Minibinder mutations against a Methanobrevibacter oralis IS66 family transposase

The target was an IS66 family transposase protein from Methanobrevibacter oralis, possibly a single domain of it. The site was a largely helical surface with nonpolar, polar and charged side chains, and the binder had 81 residues.

Target sequence: MREIGFDHQHCTFHLLLNINEELREELKQIRKEYESNLKKQNPKLSETQIKKQSKNMINNYKIEINEYLSIFYKLFKKETYEEAIEYINFLKEKLINLSTNSSKILKEKILPRITKNTYTSLKKDTKEN

Starting binder: DDEDEDEEFLIELEEEVKELLNGPYDPREMWDRILEIAFKAMKDFDWDDDDEEYREKKRILYFAFREYKRMLRRASSSHHQ

Predicted structure:
Amino acid sequence: MREIGFDHQHCTFHLLLNINEELREELKQIRKEYESNLKKQNPKLSETQIKKQSKNMINNYKIEINEYLSIFYKLFKKETYEEAIEYINFLKEKLINLSTNSSKILKEKILPRITKNTYTSLKKDTKEN
Amino acid sequence: DDEDEDEEFLIELEEEVKELLNGPYDPREMWDRILEIAFKAMKDFDWDDDDEEYREKKRILYFAFREYKRMLRRASSSHHQ
């Protein structure tokens, strides 16, 4: 029995962690900008009130992103190039149906990285000679 | 109180990794479990997490993957000899 390529698992593991880091940083930036605007528009708000309002605002992003990530991670369980490509098309269709700012973030941060890394790893493991 | 909840999640995460690594050697199941553990840890990010907690989650995940790689190499060396 041929082993599933270790280079593919290594690339997949790092891709997953890199995507999470990118999403975390983008949401932190969005939250900071929201807080800055709150302070400018409502200078009498306390730091506690600002943090509570920004947490409520960002929670809707978190809920939608986590729902998408719950189906997204299954991409990394696909065993063949053909299965992965078919599932990438499914993931793209799901993103098209999202109608919030989260779809923009997910599209910008996830799809280019997934497509690029998945193709590179599978092509390296597949002999095309 | 917040620290207690974060520590409890990290402890549970470490226990899942220990159970994975101490369980039977089954590379497919172990890889599936690593993906599920990684997703659970990353899905539970919180804007109140400081950078130290995030680094601890990453440290635990990298440890799990590193030990998994070590097990794969040992099994491969035994079969190639």
């Amino acid at each position: 029995m041929r082993e599933i390529g270790f280079d593919h698992q290594h690339c997949t593991f790092h891709l997953l962690l890199n995507i999470n880091e990118e999403l975390r940083e983008e949401l932190k930036q969005i939250r900071k900008e929201y807080e800055s605007n709150l302070k400018k528009q409502n200078p009498k708000l306390s730091e506690t009130q600002i943090k509570k309002q920004s947490k409520n605002m960002i929670n809707n992003y978190k809920i939608e992103i986590n729902e998408y990530l719950s189906i997204f991670y299954k991409l990394f369980k696909k065993e063949t190039y053909e299965e992965a490509i078919e599932y990438i098309n499914f993931l793209k269709e799901k993103l098209i149906n999202l109608s919030t700012n989260s779809s923009k973030i997910l599209k910008e941060k996830i799809l280019p990285r997934i497509t690029k890394n998945t193709y590179t790893s599978l092509k390296k493991d597949t002999k095309e000679n | 109180d917040d620290e207690d909840e974060d520590e409890e999640f990290l402890i549970e995460l470490e226990e899942e990794v220990k159970e994975l690594l101490n369980g039977p050697y089954d590379p497919r199941e172990m890889w599936d479990r690593i993906l599920e553990i990684a997703f659970k840890a990353m899905k539970d990010f919180d804007w109140d997490d400081d950078d130290e907690e995030y680094r601890e989650k990453k440290r635990i995940l990298y440890f799990a993957f590193r030990e998994y790689k070590r097990m794969l190499r040992r099994a491969s060396s035994s079969h190639h000899q």

All structures and changes in binding were computed, and none was checked by measurement. Each step mutated the incumbent, the best design so far, and was compared with it. Mutated residues belong to the binder, and their contact partners to the target.

1. The mutations were W31->Q, D32->N, F39->Y and K69->F. W31 had packed against target Q9, T12 and F13, and F39 against L69, S70 and Y73; D32 had grazed K77, and K69 had rested on F6. Together they gave a severely compromised predicted affinity. No reliable bound structure emerged, so the cause could not be traced.

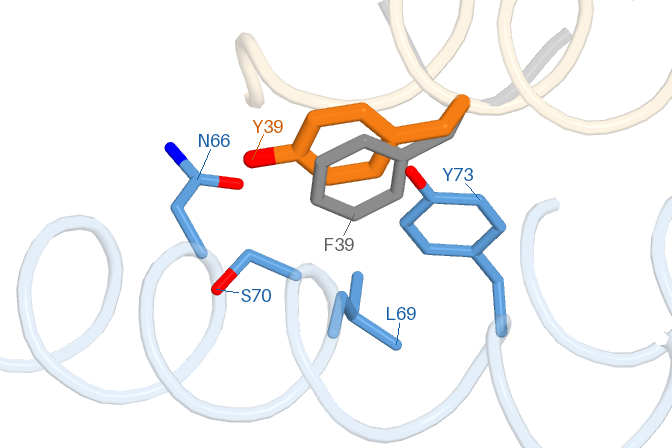
F39->Y beside target N66, L69, S70 and Y73; in close-ups the old side chain is gray, the new one orange and target residues blue. Throughout, dashed lines are the polar contacts of just the one model drawn; the text counts only contacts that most of the models share.

2. I34->L and F65->R changed two helical residues touching target F13, with F65 also reaching Q9 and H10. Put simply, the binder was predicted to stick less tightly. Both replacements still met F13, but R65 lost the other two partners. A flexible, charged chain probably covered this patch less well than a ring.

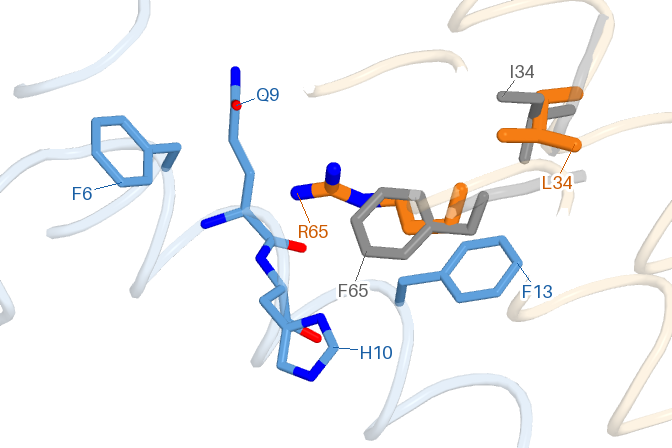
F65->R and I34->L with target F6, Q9, H10 and F13.

3. This step combined D32->S, W47->E, Y54->H and S76->D. Loop residue W47 had lain against target L27, K28, R31, I58 and K62, and Y54 against E21 and R24; D32 had grazed K77, and S76 had no stable partner. Predicted affinity rose, and the variant became the incumbent. E47 kept much of the packing and formed salt bridges with R31 and K62, while H54 added a hydrogen bond to E21. An acid plausibly suited this basic patch, though no mutation was tested alone.

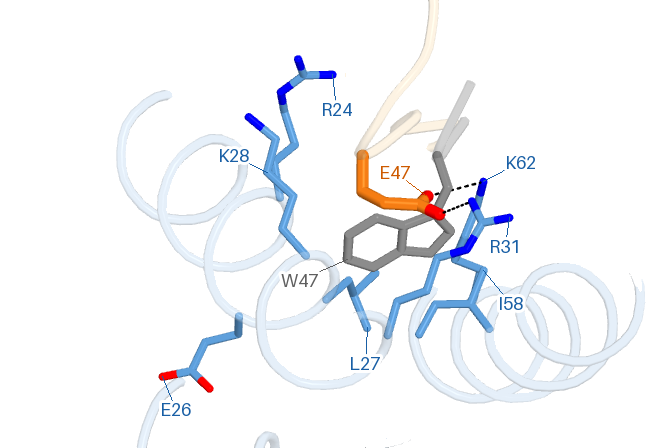
W47->E among target L27, K28, R31, I58 and K62.

4. Next came R28->Q, F45->M and H54->T. R28 had formed a salt bridge with target E79, F45 had contacted L23, R24, L27 and K62, and H54 had bonded to E21. The modelled affinity was compromised. M45 packed on L23, L27 and I65, but Q28 and T54 only brushed the target. Losing the salt bridge and hydrogen bond may have been the cost.

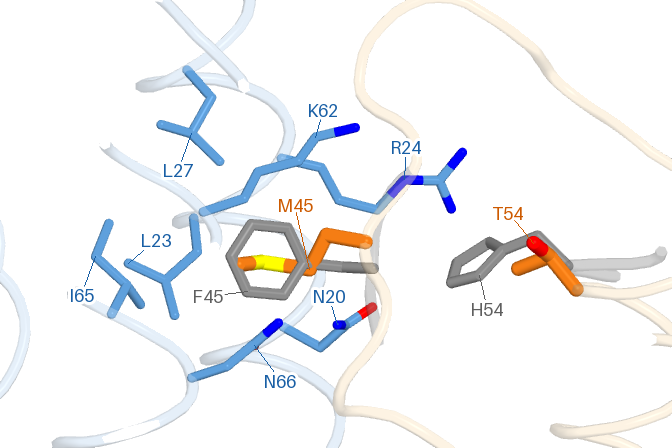
F45->M and H54->T near target L23, R24, L27, K62 and I65.

5. R28->L, H54->N and K69->L replaced the partner of target E79, the residue lying on E21 and R24, and a lysine grazing H10. The binder was expected to stick much less tightly. L28 could form no salt bridge, N54 kept the hydrogen bond to E21 but no longer packed on it, and L69 skimmed Q9. Either of the first two changes could have contributed.

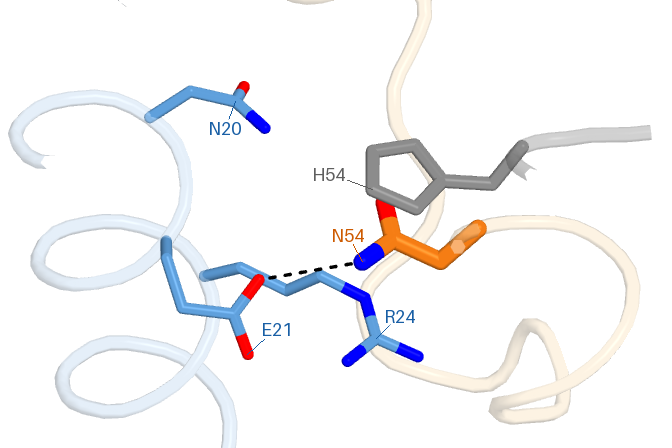
H54->N with target N20, E21 and R24.

6. R28->L was paired with W31->M, altering the residues that met target E79 and the Q9, T12 and F13 patch. Computed affinity fell steeply relative to the incumbent. L28 had no lasting contact and M31 packed only on Q9, although binder L35 gained T12 and F13. Weakening two neighboring contact points at once may have been too much.

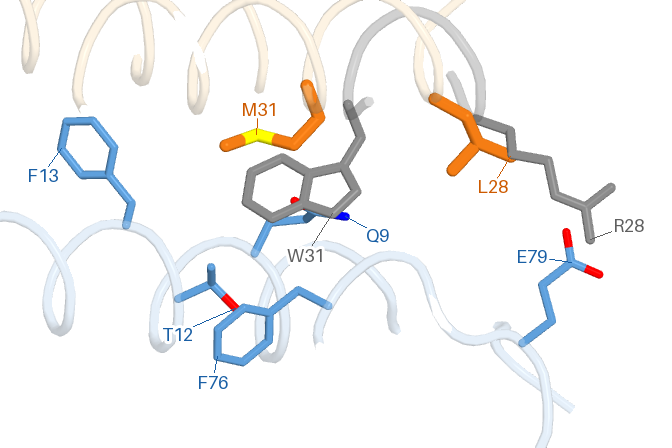
W31->M and R28->L near target Q9, T12, F13 and E79.

7. W31->N and H54->T exchanged the rings lying on target Q9, T12 and F13 and on E21 and R24. Predicted affinity was badly compromised, and the complex could not be modelled reliably. As in step 1, position 31 carried a polar amide, perhaps a poor match for the partly nonpolar surface there.

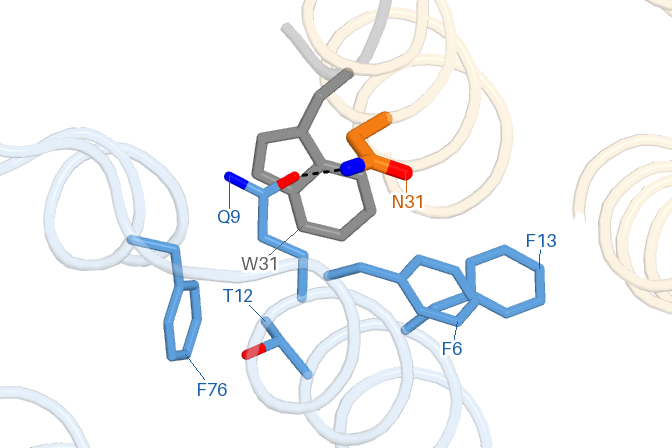
W31->N beside target Q9, T12 and F13.

8. The mutations were W31->M, E36->D and Y62->E. W31 had covered target Q9, T12 and F13, E36 had engaged Y73 and K77, and Y62 had packed on F13, H14 and L17. The binder was predicted to stick more tightly and became the incumbent. M31 lay on Q9 and H10, D36 kept its salt bridge and added a hydrogen bond to Y73, and E62 retained only L17. Binder L35 moved onto T12 and F13, and R28 traded E79 for the backbone of I4. Since W31->M also appeared in step 6, its value apparently depended on its companions, possibly on keeping R28.

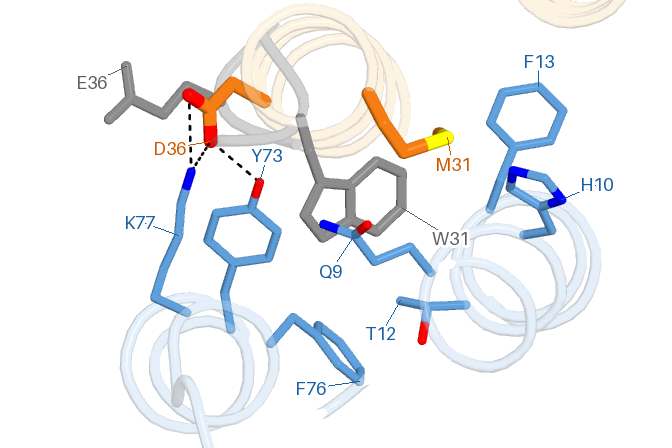
W31->M and E36->D with target Q9, H10, F13, Y73 and K77.

9. M42->F, E47->V and L72->I changed residues touching, respectively, target N20, the patch around R31 and K62, and F6. Modelled affinity dropped sharply. V47 still packed on L27 and I58 but lost both salt bridges, a likely cost among basic residues. The bulkier F42 added L17 but lost a backbone hydrogen bond to N20, while I72 stayed on F6.

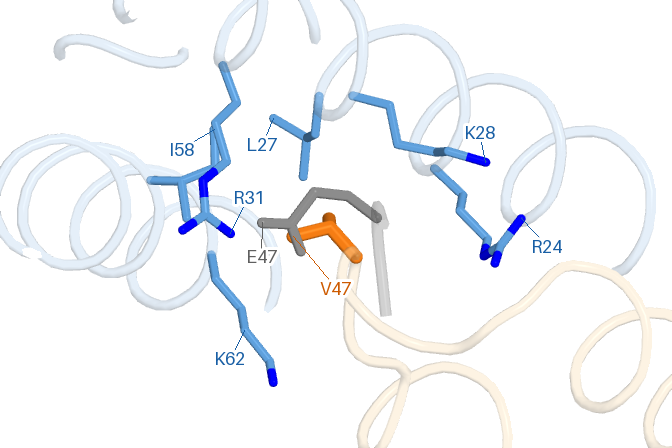
E47->V among target L27, K28, R31, I58 and K62.

10. M31->R and M42->V replaced methionines resting on target Q9 and H10 and on N20. The expected affinity was heavily compromised. R31 of the binder merely grazed target F76, and V42 packed on L16 and N20 without the backbone hydrogen bond. Binder R28 also let go of I4, and Y68 of H10, suggesting that a charge at 31 unsettled this end of the interface.

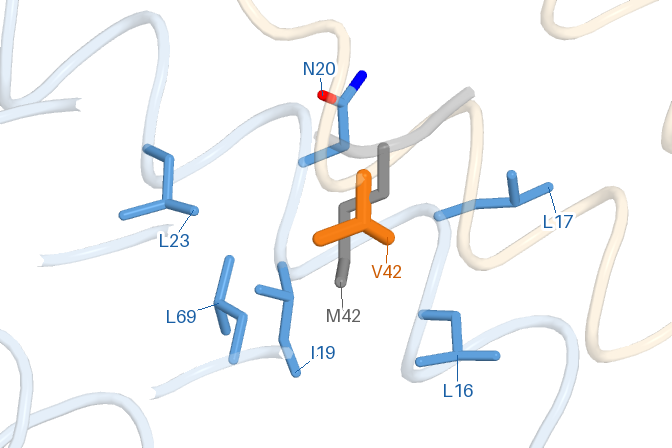
M42->V with target L16, I19 and N20.

11. I34->E and F39->L altered a residue on target F13 and a ring against L16, L69, S70 and Y73. In the prediction, the binder stuck far less tightly. It shifted on the target, E34 left F13, and L39 lost L16. A carboxylate beside an aromatic face and a smaller side chain at 39 probably both eroded nonpolar packing.

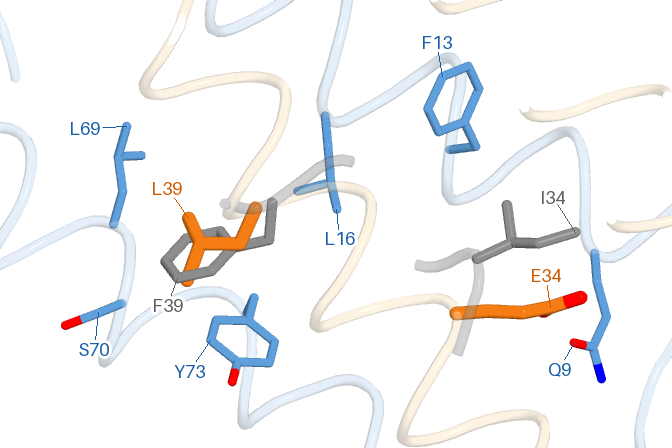
F39->L and I34->E near target F13, L16, L69, S70 and Y73.

12. This step made R28->L, A38->L and D49->E. R28 had bonded to the backbone of target I4 and packed on F6, A38 had sat against F13, and D49 had skimmed K28. Predicted affinity fell a long way. L28 lost its contacts, L38 reached L16 as well as F13, and E49 made a backbone hydrogen bond to R24. The binder shifted and its K43 left N66 and S70, perhaps because leucine crowded the space at 38.

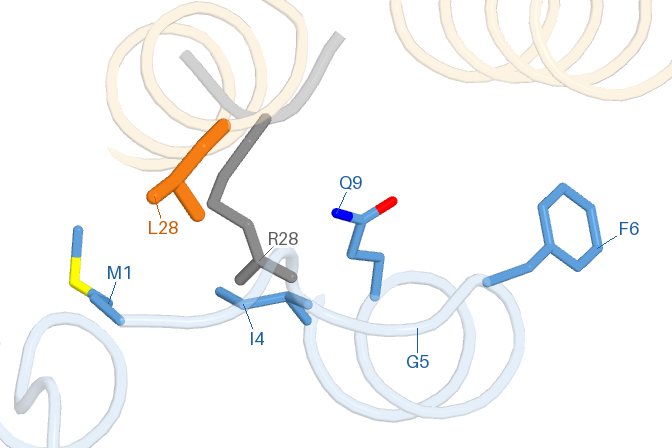
R28->L near target I4, F6 and Q9.

13. F45->M and D50->S both fell in the loop, where F45 had packed on target R24, L27 and K62 and D50 had no regular partner. They gave an improved computed affinity and were carried forward. M45 lay along N20, L23, R24 and L27 with a backbone hydrogen bond to K62, S50 brushed R24, and binder E47 gained a salt bridge to K55. Flexible methionine may have fitted this surface well, though it had not rescued step 4 and was never tested alone.

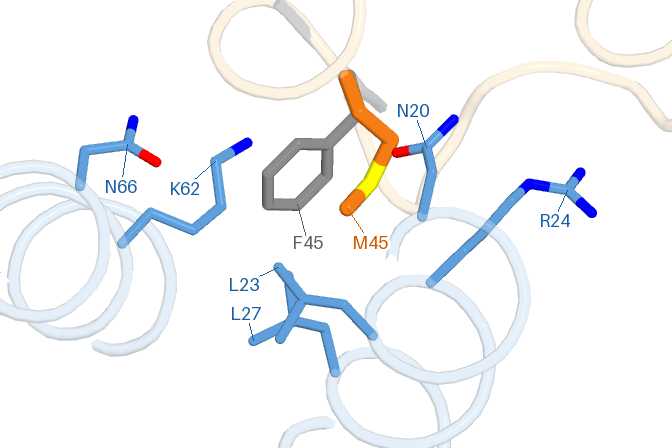
F45->M with target N20, L23, R24, L27 and K62.

14. The mutations were I34->L, F39->Y, L61->F and Y68->F. I34 had touched target F13, F39 had met L69, S70 and Y73, L61 had packed on F13 and L17, and Y68 had hydrogen-bonded to H10. The binder was predicted to hold less tightly. Y39 gained L16 and a bond to the S70 backbone, and F61 kept both partners. However, L34 left F13 and F68 lacked the hydroxyl for H10, losses that may have outweighed the gains.

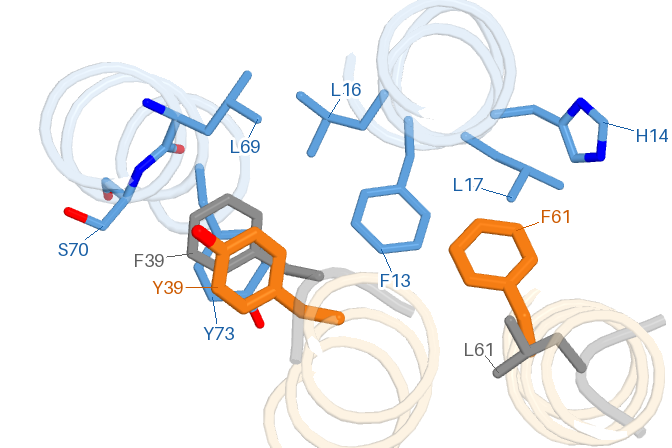
F39->Y and L61->F with target F13, L16, L17, S70 and Y73.

15. M42->L, D48->P, E62->I and L72->A came together. M42 had packed on target I19 and N20, D48 had formed salt bridges with R31 and K55, E62 had grazed F13 and L17, and L72 had rested on F6. Modelled affinity fell markedly. L42 swapped I19 for L17 and I62 packed on L17, but P48 and A72 lost contact. Binder D46 and E47 also released K55, so weaker charge pairing was a likely contributor.

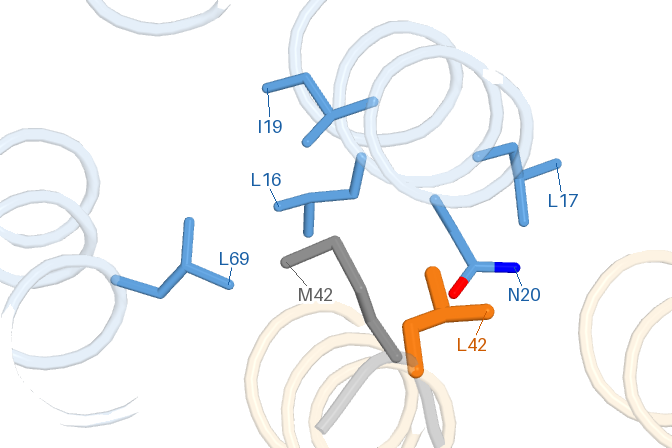
M42->L near target L16, L17, I19 and N20.

16. I11->E, K43->Q and R73->E changed two residues without stable target contacts and one, K43, that engaged target N66 and S70. Predicted affinity was roughly conserved, and the incumbent stayed. Q43 lost a backbone hydrogen bond to N66 but kept the packing and the bond to S70, suggesting that the positive charge was dispensable.

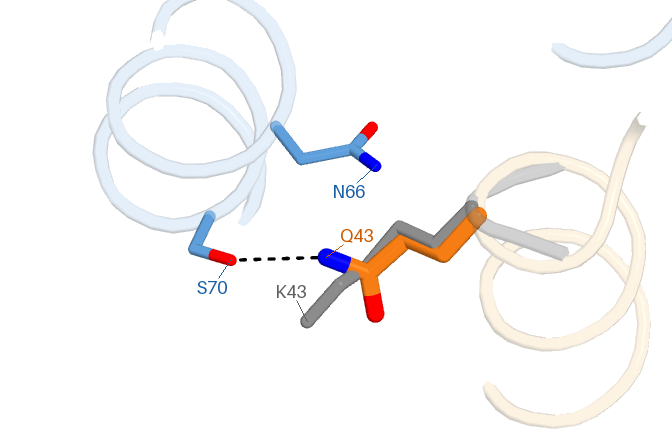
K43->Q with target N66 and S70.

17. The mutations were D49->E, H54->N and F65->L. D49 had a backbone hydrogen bond to target R24, H54 had lain on E21 and R24, and F65 on H10, F13 and H14. The binder was expected to stick much less tightly. E49 added a salt bridge to R24, but N54 stopped packing on E21 and L65 lost H14. Binder D51 also neared the like-charged target E25. That repulsion and the removal of two rings probably outweighed the new bridge.

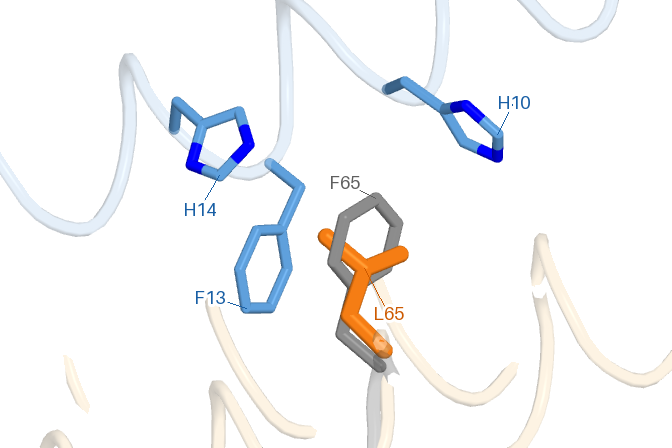
F65->L with target H10, F13 and H14.

The best design came from step 13 and carried the mutations of steps 3, 8 and 13. It was predicted to bind far better than the starting binder, with a confidently modelled interface.

Final binder: DDEDEDEEFLIELEEEVKELLNGPYDPREMMSRILDIAFKAMKDMDEDDSDEEHREKKRILEFAFREYKRMLRRADSSHHQ

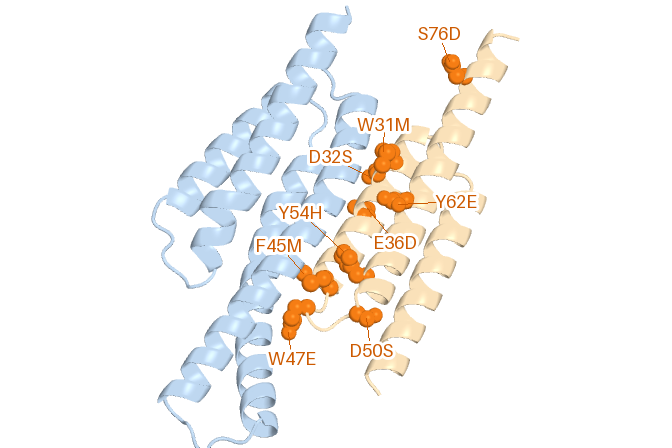
The final complex, with the target pale blue, the binder pale orange and side chains that differ from the start as orange spheres.

Because mutations came in groups, preferences at single positions were inferences. The predictions favored nonpolar cover for target F13 from binder I34, L35, a small A38, L61 and F65, with F39 against target L69 and Y73. Methionine served at binder positions 31, 42 and 45. The basic target patch of R24, K28, R31, K55 and K62 favored acids at binder 46 to 48 and 51. Polar anchors completed the interface: binder D36 to target Y73 and K77, H54 to E21, and Y68 to H10.

The predictions argued against polar or charged residues at binder 31 and 34, removing the acid at 47 or 48, and giving up the ring at 39 or 65. Every variant that replaced binder R28, M42 or H54 also had lower predicted affinity, whereas positions 11, 43 and 73 tolerated the changes tried.